# Designing a nanobody against a DUF2147 domain-containing protein

The target is a DUF2147 domain-containing protein from Flavobacteriaceae.

Target sequence: MKYISLLVLFFMSGLSYGQGIIGQWETYDDETNQKKALIEIYQTNDSFYAKIVESYVKGTSGICEKCEGAKKDQPIAGLVIIEDLKEDDDEFNGGTILDPENGKTYKCYLQLLETNKLKVRGYLGFSLLGRTQYWRRKE

Starting nanobody, numbered sequentially along the chain: EVQLVESGGGLVQAGGSLRLSCVASGITNFRGIKAWYRQPPGNERDWVATIRKDGTGYADSVKGRFTVSRDNAKNTLYLQMNSLEPEDTATYYCWDERRDIWGQGTLVTVSS

Backbone model:
Amino acid sequence: MKYISLLVLFFMSGLSYGQGIIGQWETYDDETNQKKALIEIYQTNDSFYAKIVESYVKGTSGICEKCEGAKKDQPIAGLVIIEDLKEDDDEFNGGTILDPENGKTYKCYLQLLETNKLKVRGYLGFSLLGRTQYWRRKE
Amino acid sequence: EVQLVESGGGLVQAGGSLRLSCVASGITNFRGIKAWYRQPPGNERDWVATIRKDGTGYADSVKGRFTVSRDNAKNTLYLQMNSLEPEDTATYYCWDERRDIWGQGTLVTVSS
């Protein structure tokens, strides 16, 4: 009876592609630095999207009351907040981000600063009014 | 380690033109949103112009007179200023929005 089949894989090291921005990310409140939400970034065809998996904000209705159109009064959990980003060298841009607190949509770009640190920039117009957040990858 | 240096400012008579440059050093990629701001003497810093992948935008006070452009191969942002007016007198700053860094500024003085 021979069970000695030690397959020592030759895959001791190698360049790994494809972690990118896809996966789950945690967002934080700008003022308190407390965890606000769990976000999933995913790809459909050549475009990147993000949805809220879970919100940790307490004392809310749990719906997007201030959203417009098809997103009005939809549950916060499962709400798609980033749409239509394209990979462009070291950025993901050309898309939008929805702020469910005010129901407004902003132009958006993402930049992966480190494997587990994502810059998220939302802005309006050419005067660049907006804000920047940093998301951390969920382990 | 990353620095922005503006140049091309100076004294010019009203109706004249200047071209400002902003050169980035310590950087391998000059992509992303870039902007020009100006600070008139004794006043707050005001937005002037922005260049993005999808286009350019200008403050109403300079629209039609100023043109923002860039040369990513030279890590340089430009501001062509035509038909200058005394009200354009200011220190002009470039901003790398992506890195949130500012240049030291270049003074433009427009005499009447």

Every structure here, and every verdict on whether binding rises, falls or holds steady, is computed rather than measured.

1. E97->L yields a binder predicted to grip the target far less firmly than the template, meaning the best design so far, here the starting nanobody. In the binder's CDR3, E97 forms a salt bridge with target R121, hydrogen bonds to Y109 and rests against Y109 and L128. Leucine can make neither polar interaction, which may explain the loss, although the mutant has no reliable structure to inspect.

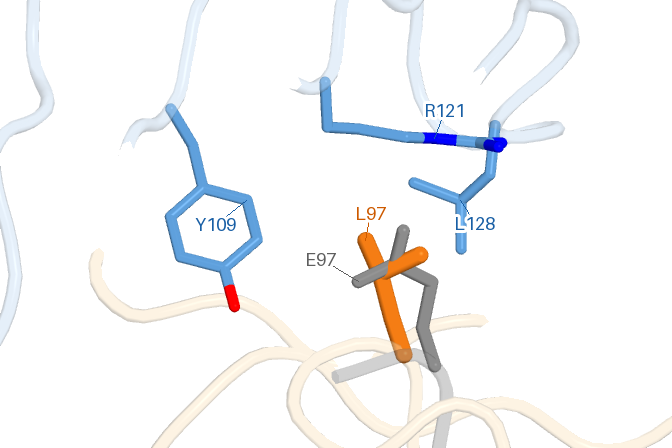
E97->L, with the old side chain in gray, the new one in orange, and target Y109, R121 and L128 in blue. These views use one predicted model apiece and draw its polar contacts as dashes; the description keeps to bonds found in a majority of the models.

2. K53->R + R98->D renders the binder less potent at binding, as modelled. In CDR2, R53 keeps the lysine's salt bridge to target D88 and adds bridges to D90 and E91. In CDR3, however, D98 gives up the arginine's bridges to those same residues and puts a negative charge beside E91. Binder D54 also loses its bridge to target K107. The repulsion and lost pairings plausibly outweigh the gains.

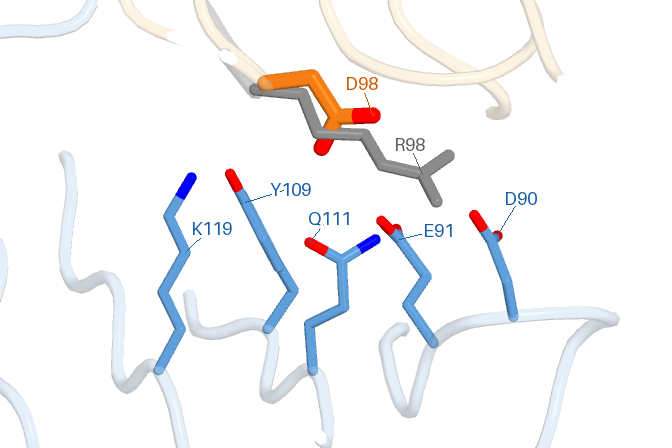
R98->D beside target D90, E91, Y109, Q111 and K119.

3. G57->V leaves the predicted hold on the target much looser than the template's. G57, in the binder's CDR2, only grazes target F126, and the mutant cannot be placed with confidence. So slight a contact does not explain the result. Perhaps a branched side chain lacks room, or the backbone needs glycine's flexibility.

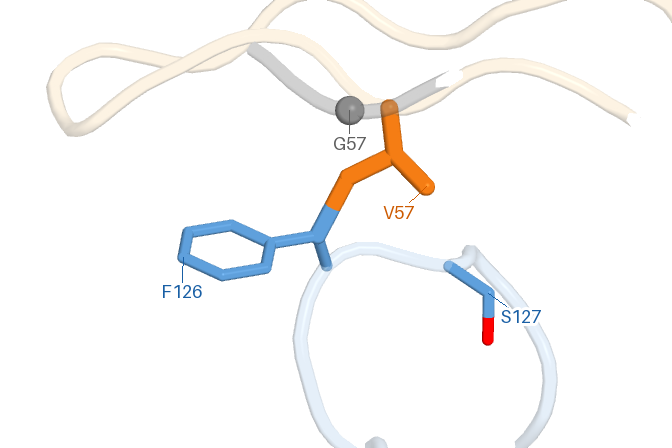
G57->V near target F126 and S127.

4. For G55->Q + R98->L, the model reports severely impaired binding. Binder G55, in CDR2, brushes target F126, while binder R98 pairs with target D90 and E91. The mutant replaces a glycine and removes a positive charge at once, and no dependable complex emerges, so this result alone cannot tell us which matters.

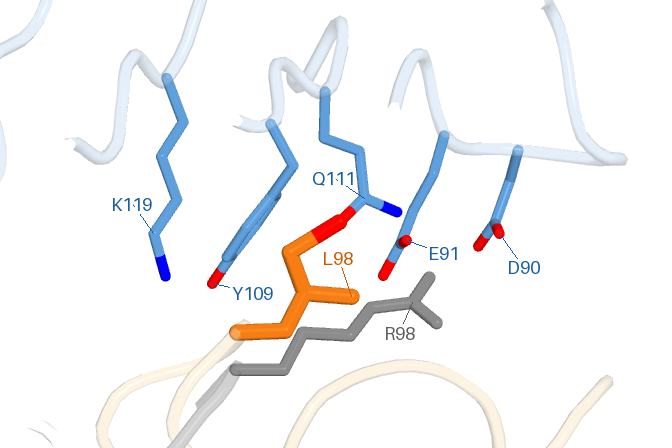
R98->L among target D90, E91, Y109, Q111 and K119.

5. Consider R52->T + R98->N. Relative to the template, predicted affinity is lowered. In CDR2, R52 lies against target K107, Y123 and F126 and hydrogen bonds to the backbone of G125, whereas threonine keeps only the F126 contact. Binder N98 retains a backbone hydrogen bond to target K119 but trades the arginine's salt bridges for a hydrogen bond to E91. Either set of losses could contribute.

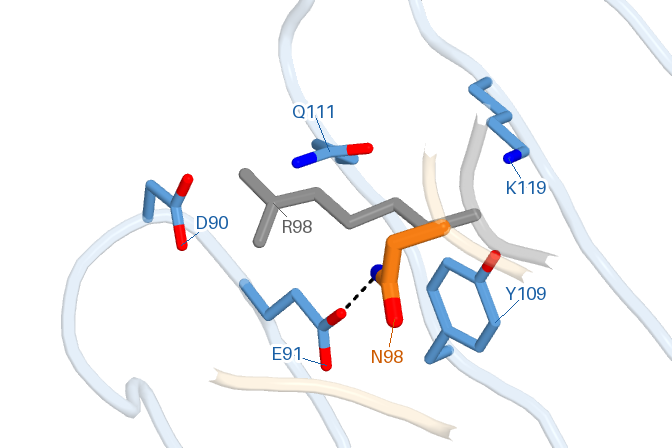
R98->N with target D90, E91, Y109, Q111 and K119.

6. T50->S + R52->T yields a binder expected to grip the target more firmly, and it becomes the template. In CDR2, S50 does what threonine did, hydrogen bonding to the backbone of target F126 and touching F126 and L128. T52 again keeps only the F126 contact, but it also removes a positive charge from beside target K107. Binder K53 now settles against target N93, and binder D54 against K107. Less repulsion and a closer fit may explain the gain, though neither substitution can take the credit alone.

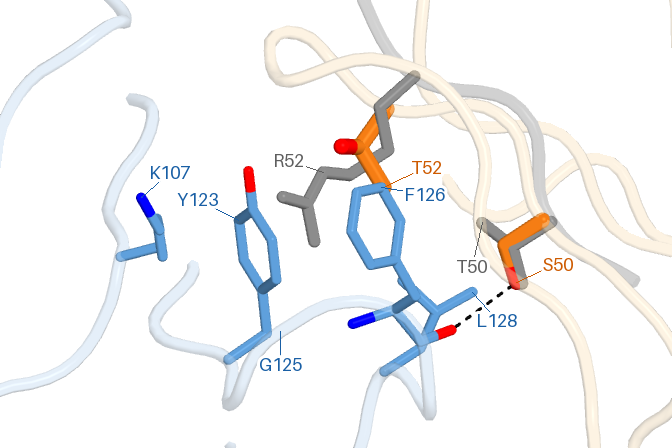
T50->S + R52->T beside target K107, Y123, G125, F126 and L128.

7. T56->S leaves the computed hold about as it was. Both threonine and serine at this CDR2 position make only glancing contact with target F126, so the missing methyl group probably contributes little. The template keeps T56.

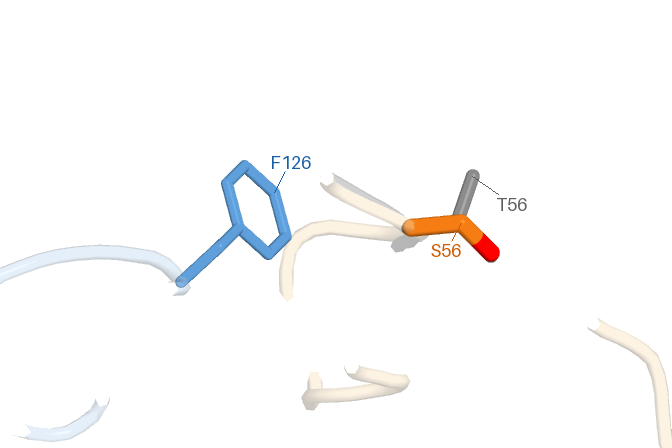
T56->S next to target F126.

8. The prediction for E97->L + R98->N is greatly impaired binding. The pair strips away the charges that link binder E97 to target R121 and binder R98 to target D90 and E91, and no trustworthy bound arrangement results. Since E97->L alone is very damaging in the starting nanobody, it may be enough to account for this loss too.

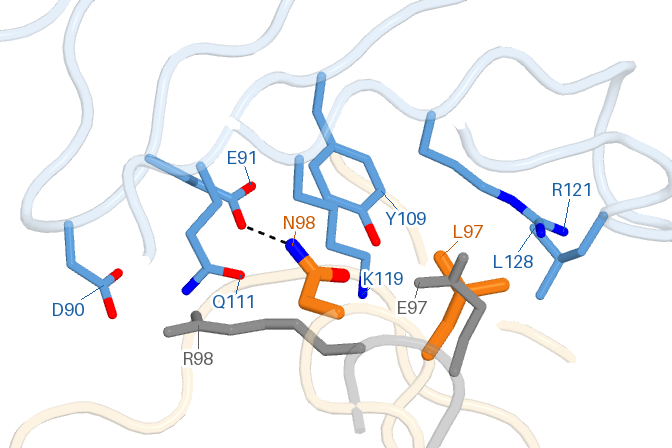
E97->L + R98->N among target residues including D90, E91, Y109, K119 and R121.

9. Consider E97->D. Modelled affinity is raised relative to the template, and this substitution is carried forward. Aspartate keeps the salt bridge to target R121 and the hydrogen bond to Y109, while its backbone now hydrogen bonds to Y109 and K119. Binder D100 gains a salt bridge to target K119 and a hydrogen bond to Y134. Binder R98 shifts its packing from target E91 to Q111, and binder W95 loses contact with target L128. The shorter acid seems to draw CDR3 into a better position against the target's strands.

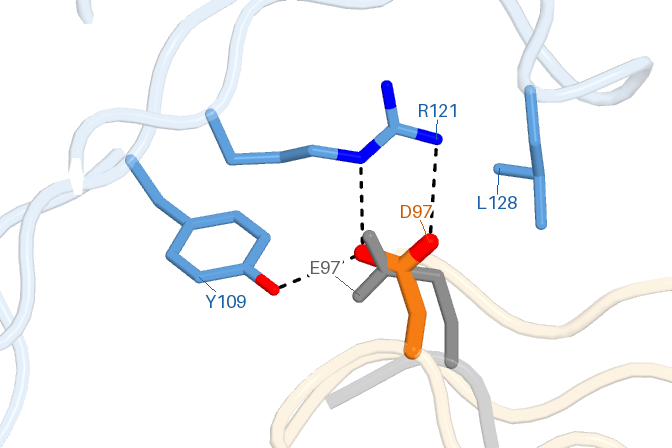
E97->D with target Y109, R121 and L128.

10. D54->W yields a binder predicted to grip far less firmly than the template. In CDR2, D54 forms a salt bridge with target K107 and nestles against K107 and F126. Tryptophan, bulky and uncharged, lies against target N93 and G94 instead. Binder K53 loses its contact with N93, and binder D100 its links to target K119 and Y134, which suggests that the disturbance spreads to CDR3.

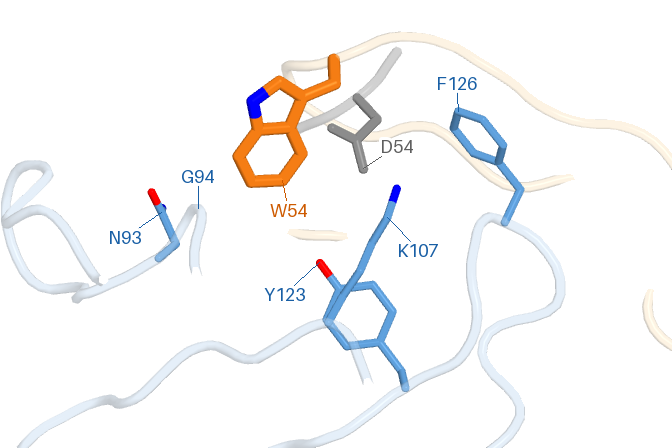
D54->W amid target N93, G94, K107, Y123 and F126.

11. D97->V renders the binder far less potent at binding, according to the model. Valine cannot reproduce the aspartate's salt bridge to target R121 or its side-chain hydrogen bond to Y109, and the mutant's placement is uncertain. Together with the leucine result, this points to a need for an acid at binder position 97.

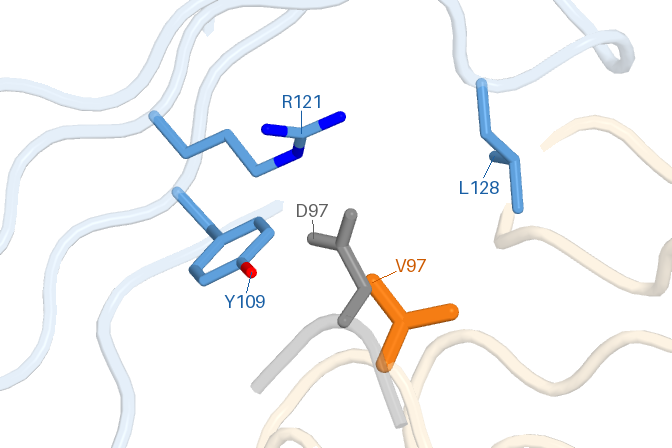
D97->V beside target Y109, R121 and L128.

12. R98->L leaves the predicted hold essentially as it was, and the template keeps its arginine. Leucine loses the salt bridge to target D90 but preserves the backbone hydrogen bond to K119 and fits against E91, Y109 and Q111. The extra packing may offset the missing charge. This casts suspicion on G55->Q in mutant 4, although that mutant comes from an earlier template.

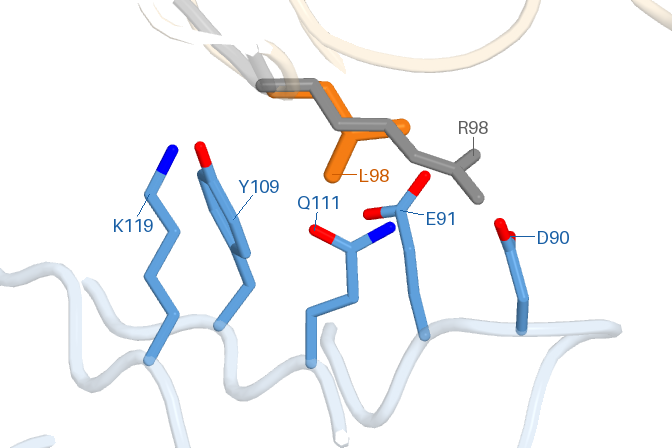
R98->L alongside target D90, E91, Y109, Q111 and K119.

13. For D54->S + D100->L, the model returns sharply impaired binding. Binder S54 still touches target F126 but offers K107 a hydrogen bond in place of a salt bridge. In CDR3, L100 merely skims target K119 and Y134, where aspartate makes a salt bridge and a hydrogen bond. Binder S50 also parts from target L128. Losing both acid-lysine pairs is a likely cause, but their shares cannot be separated.

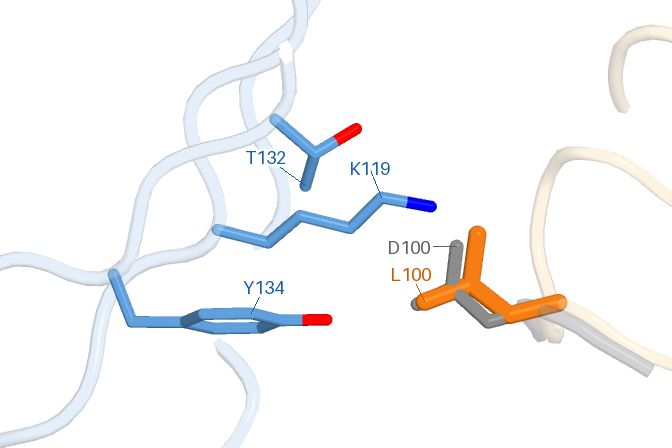
D100->L near target K119, T132 and Y134.

14. Consider K53->R. Predicted affinity is neither appreciably raised nor lowered, so the template stands. Like lysine, arginine bridges to target D88 and leans on N93. It adds a hydrogen bond to N93 and contact with G94, but these apparently bring little net benefit.

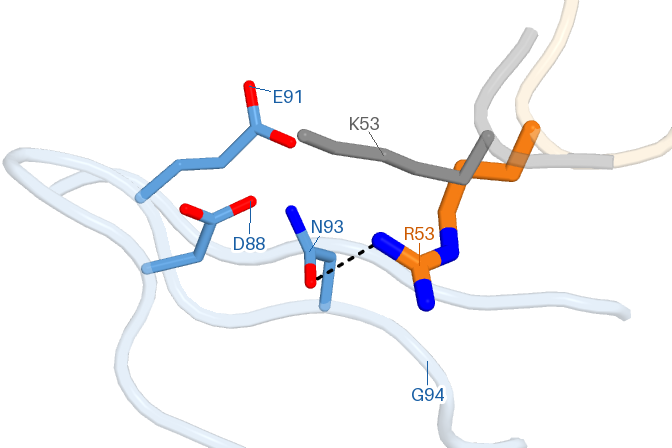
K53->R with target D88, E91, N93 and G94.

15. G55->M yields a binder computed to grip much less firmly than the template. Methionine makes fuller contact with target F126 than glycine does, but its CDR2 neighbors suffer: S50 loses target L128, K53 loses target N93, and D54 loses its salt bridge to target K107. A side chain here probably distorts the loop, which would also fit the mutant containing G55->Q.

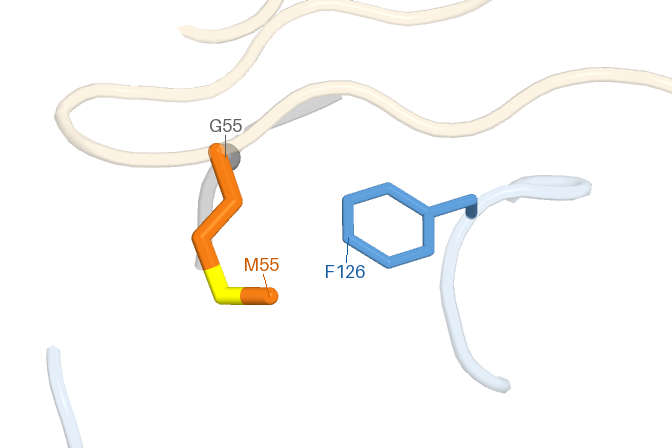
G55->M beside target F126.

16. D97->G + R98->D renders the binder far less potent in predicted binding. Glycine removes the acid that pairs with target R121, and aspartate replaces the arginine that pairs with target D90, bringing a negative charge toward an acidic patch. Both are plausible liabilities given earlier mutants, but the modelled complex is too uncertain to confirm either.

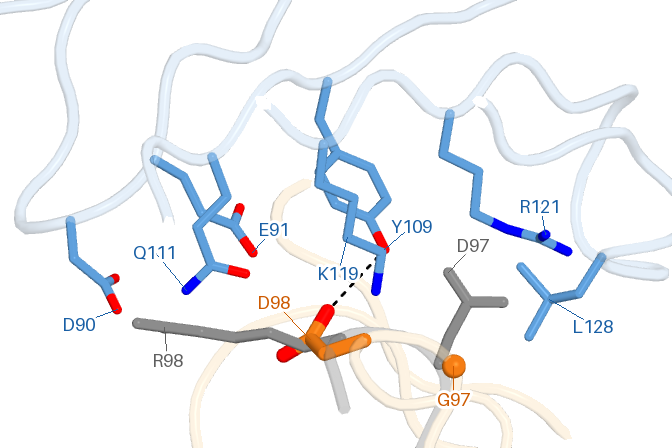
D97->G + R98->D among target residues including D90, E91, Y109, K119 and R121.

17. K53->M leaves the modelled hold about where it was. Methionine gives up the salt bridge to target D88 while staying against N93. With lysine, arginine and methionine faring alike, a long side chain reaching N93 may be enough here, charged or not. The template keeps K53.

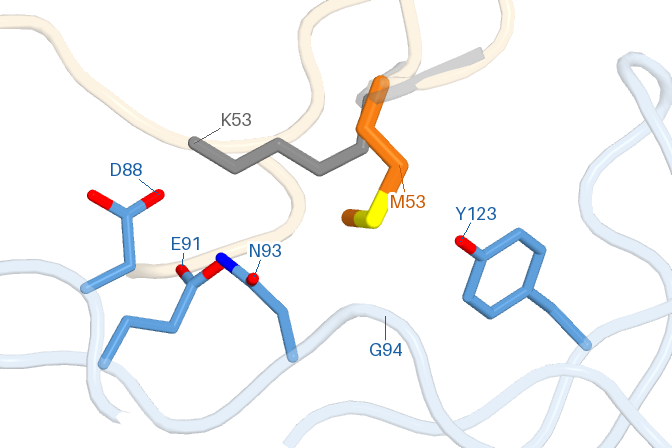
K53->M near target D88, E91, N93, G94 and Y123.

The best design overall carries T50->S + R52->T + E97->D. It is predicted to bind far better than the starting nanobody, with moderate confidence in the modelled interface.

Final sequence: EVQLVESGGGLVQAGGSLRLSCVASGITNFRGIKAWYRQPPGNERDWVASITKDGTGYADSVKGRFTVSRDNAKNTLYLQMNSLEPEDTATYYCWDDRRDIWGQGTLVTVSS

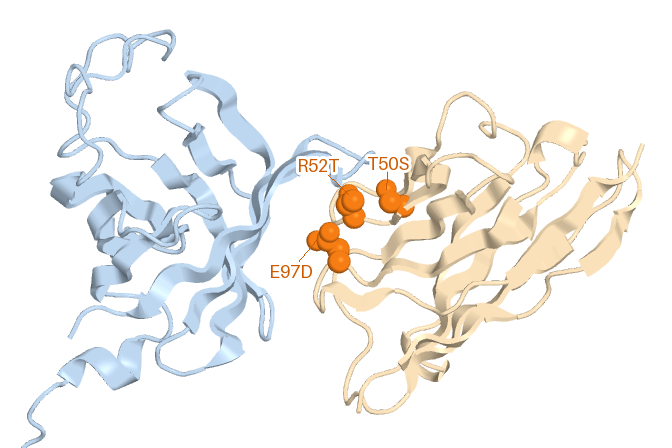
The whole final complex, with the target in pale blue, the binder in pale orange and the side chains that differ from the start as orange spheres.

So what does this target want from a binder? The predictions favor acids facing its basic strand residues: binder D97 at target R121, D54 at K107 and D100 at K119. The evidence is clearest at position 97, where aspartate beats glutamate and hydrophobic replacements fare very badly. It is less direct at 54, where tryptophan changes size as well as charge, and at 100, which is never changed alone.

Around target F126 and L128, the predictions favor a compact CDR2, with the small, polar S50 and T52 taken together and glycines at 55 and 57. Binder I33 and W47 also cover this hydrophobic surface, and binder R31 pairs with target D88, D89 and D90, though these positions go untested.

Binder positions 53 and 98, facing the acidic patch, are more forgiving: a positive side chain works, but so does methionine at 53 or leucine at 98, each tried separately. The changes to avoid, on these predictions, are removing the interface acids, adding bulk at the CDR2 glycines and, probably, placing a negative charge beside target E91.